User: The target is a 4Fe-4S dicluster domain-containing protein: MLKFLEEFSRKVMRLSLGISVNSSLCTGCHLCELVCSTYHFNKSSVELSRVIVYKDKASARFTPMLCVSCPGMPCARACPTGAIIENKQTGMPEVLVEKCSSCGECVKACPYMAIRFTPSVYAYPLICDLCGGDPQCVKVCWPGALTKATTLSEKFRGAAEARSIITGMISKYVR

The starting minibinder is: HKKKKIKKLRKKIKKYKKKFMRYIKKMAKALEKNSPEAEKEFLKLVEKVEKLAKIVEKLFIKLQKA

Where do they meet?

Advisor: The binder's two helices lie across the target's N-terminal helix, a patch around Pro71, and the stretch from Thr151 to Arg163. Every structure and outcome here is computed, with nothing measured. Each step mutates the template, the best binder so far, and is compared with it.

User: Summarise the binding consequence of Arg10 to Tyr with Glu47 to Arg.

Advisor: Predicted binding is unaltered, so the template stays. Position 10 leaves the target's Met1, and position 47 loses its salt bridge to the target's Arg157, only grazing Ser153. Neither contact seems essential.

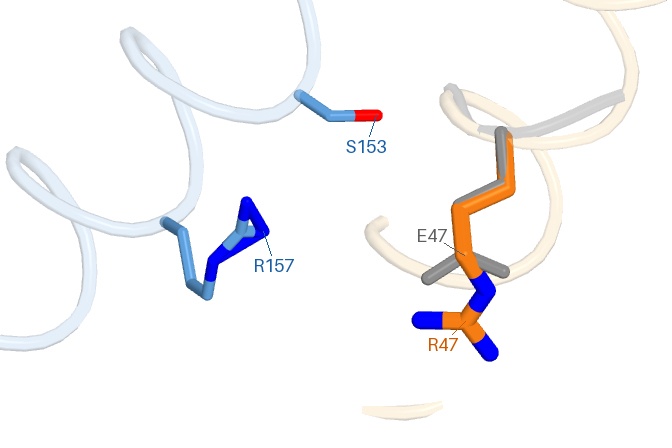
Glu47 to Arg near the target's Ser153 and Arg157, with the old side chain gray, the new one orange and target residues blue. Each close-up shows one of several predicted models, with close polar atoms joined by dashes; the description keeps to bonds found in a majority of the models.

User: Does binding survive Glu32 to Arg with Leu63 to Met intact?

Advisor: Yes, as modelled, though neither is kept. A salt bridge to the target's Arg77 becomes a meeting of like charges, perhaps softened by water. Position 63 has no steady contact either way.

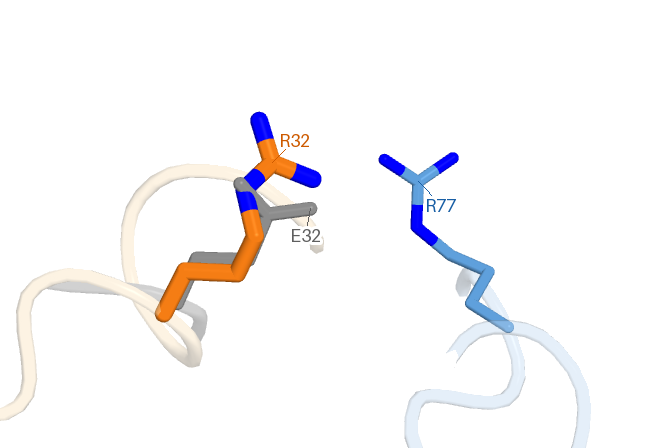
Glu32 to Arg beside the target's Arg77.

User: Does Ala53 to Asp strengthen, weaken or preserve binding?

Advisor: Weakens, by this estimate, so it is dropped. Alanine makes no steady contact, while aspartate presses on the target's Val12, plausibly a costly, oily spot for a charge. The binder's Ile24 and Leu31 also lose contacts.

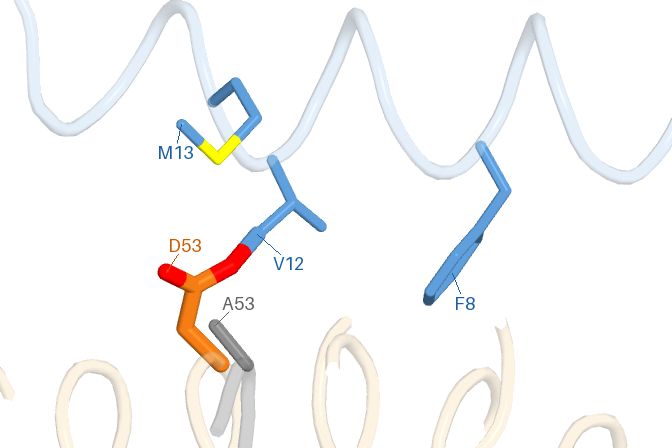
Ala53 to Asp near the target's Phe8, Val12 and Met13.

User: Met27 to Val: good idea or bad idea?

Advisor: Bad idea; predicted binding drops sharply. Methionine in the first helix rests on the target's Pro71, and with valine no reliable complex emerges. A short, branched side chain may lack the reach.

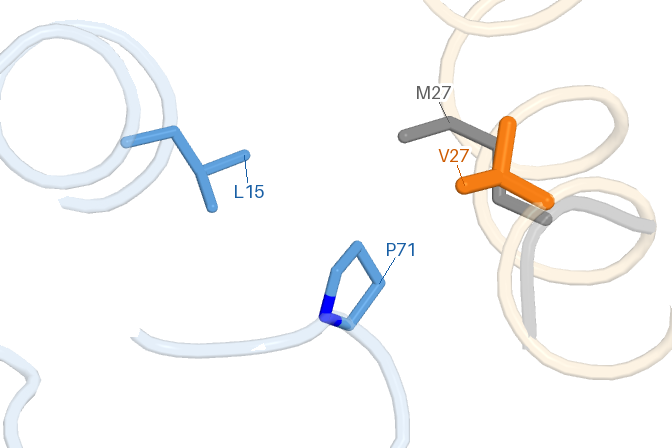
Met27 to Val near the target's Leu15 and Pro71.

User: What would you anticipate from Ala28 to Ile with Glu47 to Gln?

Advisor: Essentially no predicted change, so the template stands. Isoleucine sits against the target's Pro71 and Gly72, which alanine only brushes. Glutamine gives up the Arg157 salt bridge, and the binder's Ile24 leaves the target's Leu15. Gains and losses may cancel.

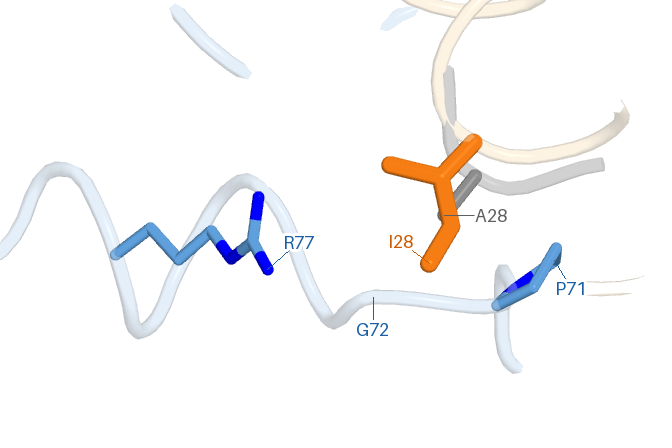
Ala28 to Ile near the target's Pro71, Gly72 and Arg77.

User: Summarise the effect of Met27 to Glu with Leu43 to Ile.

Advisor: Greatly reduced predicted binding, with no dependable pose. The original residues cover the target's Pro71, Phe156 and Arg157. Charge at the nonpolar position 27 is a likely culprit, since valine alone already hurts there, but isoleucine may contribute.

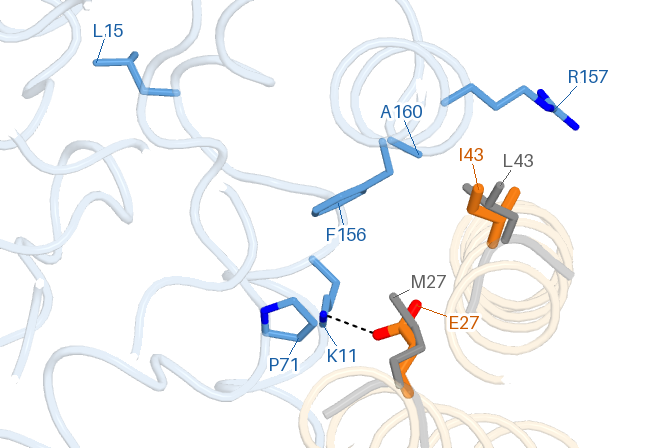
Met27 to Glu and Leu43 to Ile near the target's Pro71, Phe156 and Arg157.

User: Does binding survive Glu50 to Asp?

Advisor: Yes, and it is predicted to improve, making this the template. Both acids, in the second helix, hydrogen-bond to the target's Ser153 and to the backbone of Leu152 and Ser153. The bonds don't explain the gain, though the shorter side chain may lose less freedom in forming them.

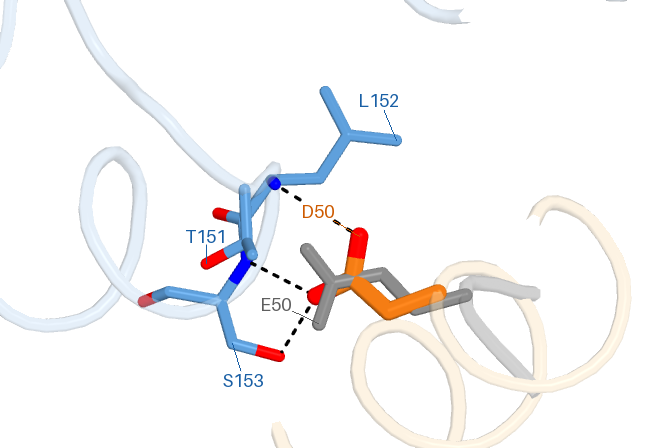
Glu50 to Asp beside the target's Thr151, Leu152 and Ser153.

User: What is your estimate for Leu43 to Glu with Asp50 to Leu?

Advisor: Binding weakens greatly, by this estimate, and no trustworthy pose remains. Leucine cannot make aspartate's hydrogen bonds, and glutamate brings charge to where Leu43 covers the target's Phe156. Either could be responsible.

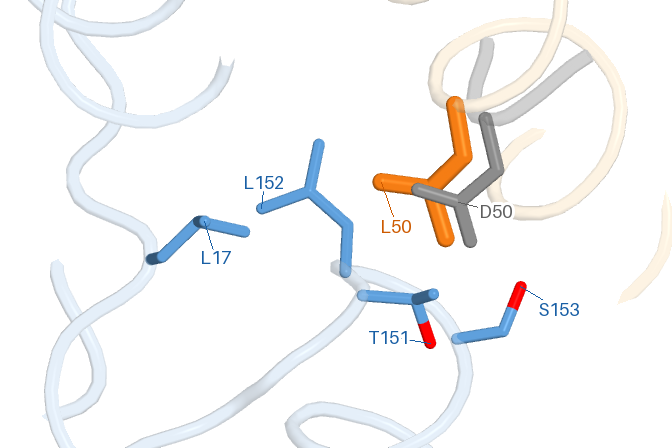
Asp50 to Leu, laid onto the earlier design's pose, near the target's Thr151, Leu152 and Ser153.

User: Lys17 to Arg with Asp50 to Glu: good or bad?

Advisor: Bad; modelled binding drops, and Asp50 stays. Position 17 moves from the target's Phe8 to Val12, while glutamate keeps the backbone bond to Leu152 but loses those to Ser153. This fits the earlier preference for aspartate, although arginine may share the blame.

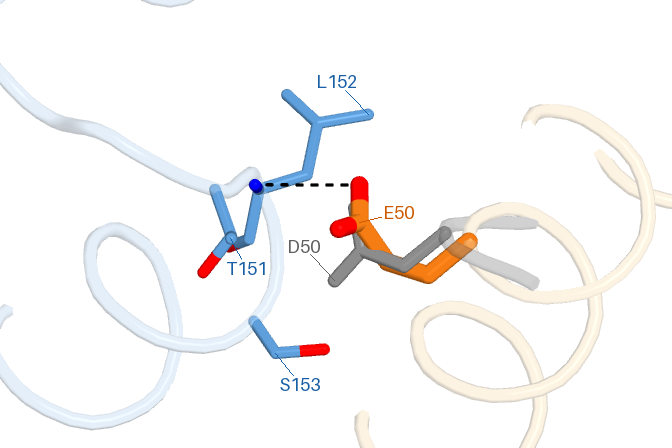
Asp50 to Glu beside the target's Thr151, Leu152 and Ser153.

User: What would you expect from Phe20 to Met with Phe42 to Trp?

Advisor: A steep predicted decline, without a credible complex. Phe20 lies on the target's Phe8 and Val12, and Phe42 on its Pro71 and Phe156. Losing one ring or enlarging the other could spoil the fit.

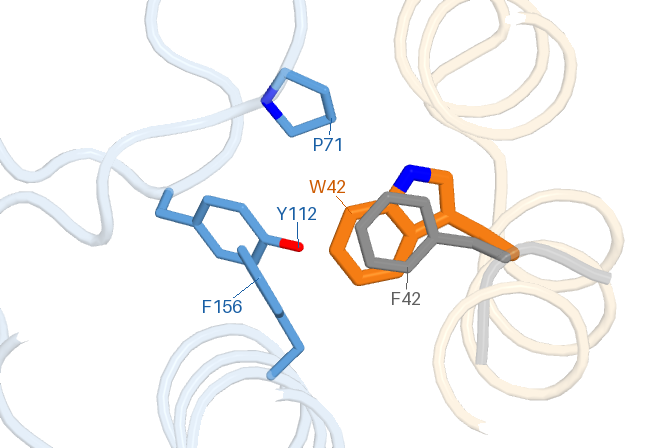
Phe42 to Trp near the target's Pro71, Tyr112 and Phe156.

User: Summarise Glu39 to Asp with Glu57 to Ser.

Advisor: Unaltered predicted binding, and an unchanged template. Aspartate keeps the salt bridge to the target's Arg163 but leaves Ala160, so either acid seems adequate. Position 57 goes from no steady contact to skimming the target's Met13.

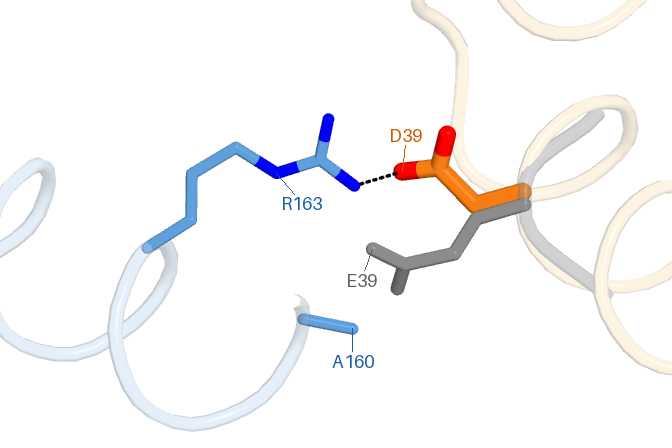
Glu39 to Asp near the target's Ala160 and Arg163.

User: Does binding survive Lys4 to Arg with Val46 to Ala?

Advisor: Yes, it improves in the prediction, and both carry forward. Position 4 has no steady contact before or after. Valine touches the target's Leu152, Ser153 and Phe156, alanine only Ser153, but the binder's Met27 now reaches Phe156 and Val49 reaches Leu152. Less bulk may let the helices settle closer, though neither mutation is tested alone.

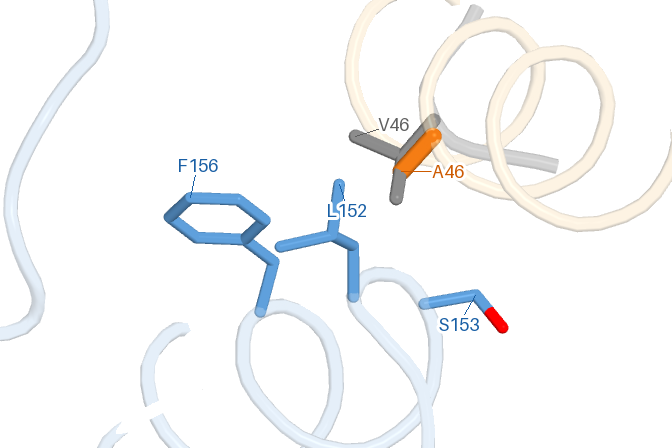
Val46 to Ala near the target's Leu152, Ser153 and Phe156.

User: Do Phe42 to Ala and Glu57 to Tyr strengthen, weaken or preserve binding?

Advisor: They weaken it, by this estimate, and are dropped. Alanine loses the target's Pro71 and Phe156. In this template Glu57 touches the target's Met1 and Phe4 and hydrogen-bonds to Met1's backbone; tyrosine does none of this. The binder shifts, perhaps to fill the missing ring's space.

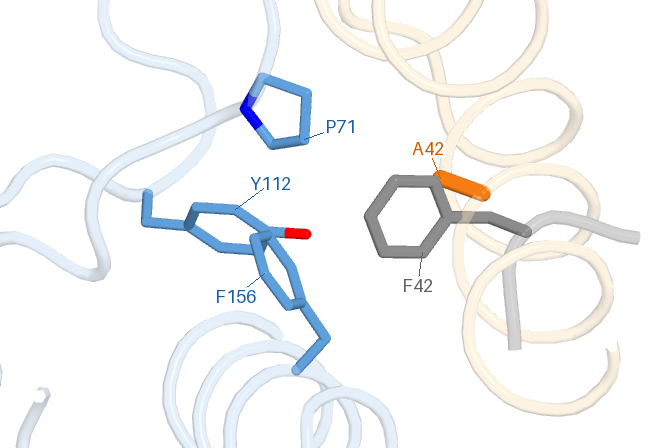
Phe42 to Ala near the target's Pro71, Tyr112 and Phe156.

User: Val56 to Ala with Glu57 to Lys: good or bad?

Advisor: Good; predicted affinity rises, and the pair joins the template. Position 56 keeps the target's Phe8 but releases Phe4, while position 57 trades Met1 and Phe4 for Val12 and Met13. The binder's Ile13 and Lys14 pick up Phe8 and Phe4 respectively, suggesting that the target's N-terminal helix is reseated. The credit can't be divided.

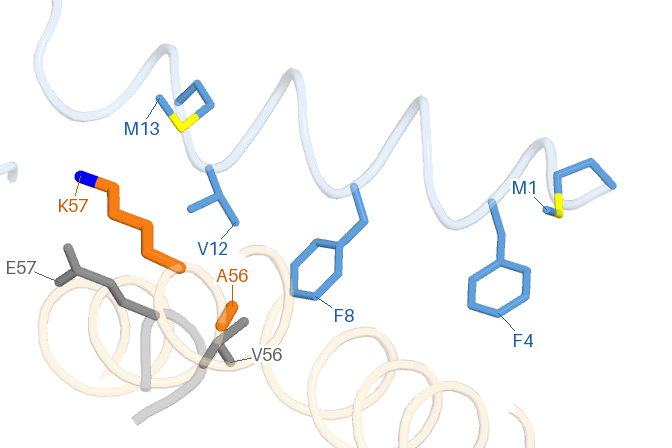
Val56 to Ala and Glu57 to Lys near the target's Met1, Phe4, Phe8, Val12 and Met13.

User: What would you anticipate from Lys57 to Val?

Advisor: A predicted decline, so lysine stays. Valine leaves the target's Val12 and Met13, merely brushing Met1 and Leu5, and the new Ile13 and Lys14 contacts vanish. Lysine's long, flexible carbon chain probably supports that arrangement.

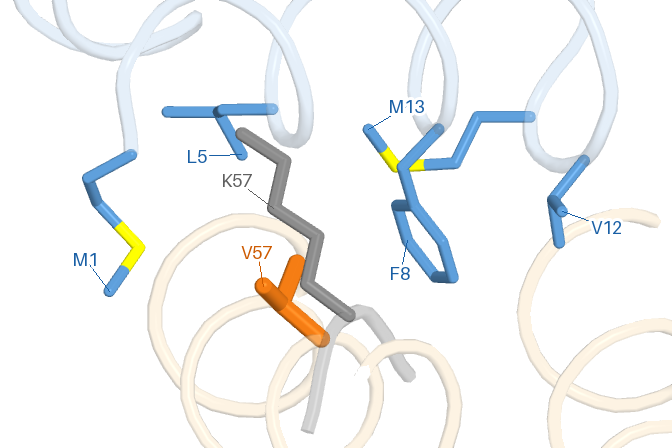
Lys57 to Val near the target's Met1, Leu5, Phe8, Val12 and Met13.

User: Summarise Arg10 to Val.

Advisor: Modelled binding is unaltered, and arginine is retained. Contact moves from the target's Leu2 to Phe4. As with tyrosine earlier, this edge position appears tolerant.

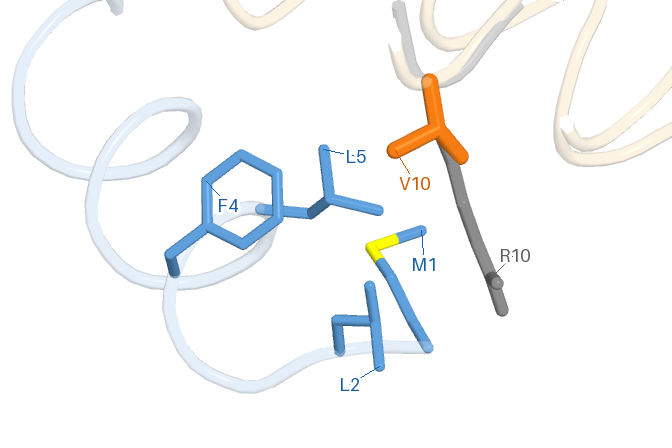
Arg10 to Val near the target's Met1, Leu2, Phe4 and Leu5.

User: Does binding survive Phe20 to Val with Leu43 to Lys?

Advisor: No, it is predicted to weaken severely. Position 20 exchanges the target's Phe8, Lys11 and Leu15 for Met13 alone, position 43 loses Phe156 and Arg157, and the binder shifts. Valine is probably too small, and Arg157 may repel lysine, but their effects aren't separated.

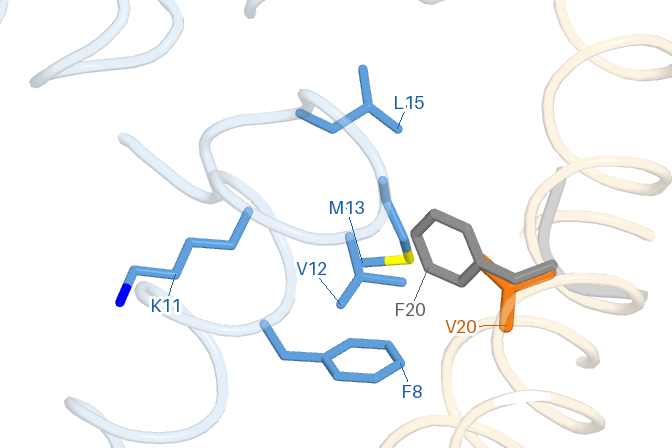
Phe20 to Val near the target's Phe8, Lys11, Val12, Met13 and Leu15.

User: What is your estimate for Phe42 to Trp with Ala46 to Pro?

Advisor: Far weaker predicted binding. Tryptophan loses the target's Pro71 and Phe156. Proline adds Phe156 to alanine's contacts with Leu152 and Ser153, but lacks the backbone hydrogen a helix needs. Either a distorted helix or an oversized ring could explain the loss.

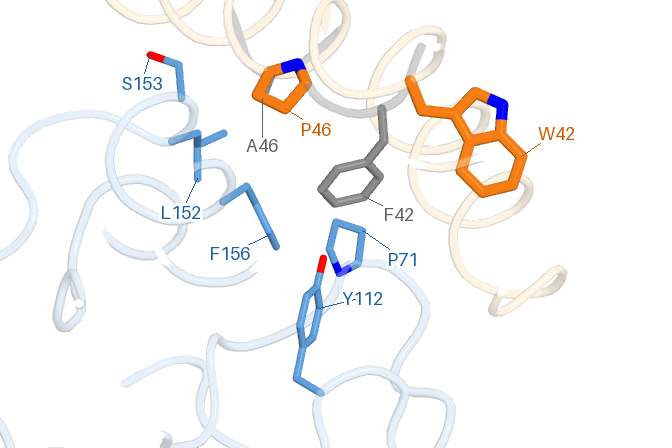
Phe42 to Trp and Ala46 to Pro near the target's Pro71, Tyr112, Leu152, Ser153 and Phe156.

User: Which design comes out best?

Advisor: The template carrying Lys4 to Arg, Val46 to Ala, Glu50 to Asp, Val56 to Ala and Glu57 to Lys. It is predicted to bind far better than the start, with a confidently modelled interface.

Its sequence is: HKKRKIKKLRKKIKKYKKKFMRYIKKMAKALEKNSPEAEKEFLKLAEKVDKLAKIAKKLFIKLQKA

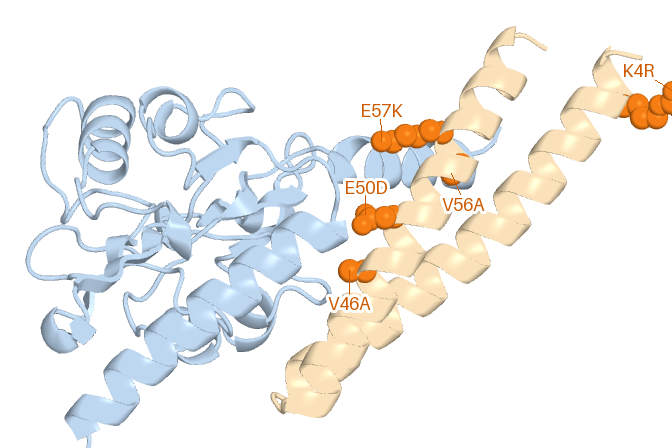
The final complex, with the target pale blue, the binder pale orange and side chains that differ from the start as orange spheres.

User: What does this target want from a binder?

Advisor: The predictions favor nonpolar side chains of the right size: Phe20 on the target's N-terminal helix, and Met27, Phe42 and Leu43 across its Pro71 and Phe156. Only Met27 is tested alone, but every variant changing any of them fares worse.

They also favor Asp50 for hydrogen bonds to the target's Leu152 and Ser153, and Lys57 reaching its Val12 and Met13. Small alanines at 46 and 56 appear helpful, each as part of a pair. Binder position 10 and the salt bridges from 32 and 47 look negotiable, and either acid serves at 39.

Avoid shortening Met27 or putting aspartate at 53. On evidence from paired mutations, also avoid charge at 27 or 43, resizing the rings at 20 and 42, a nonpolar residue at 50, and proline at 46.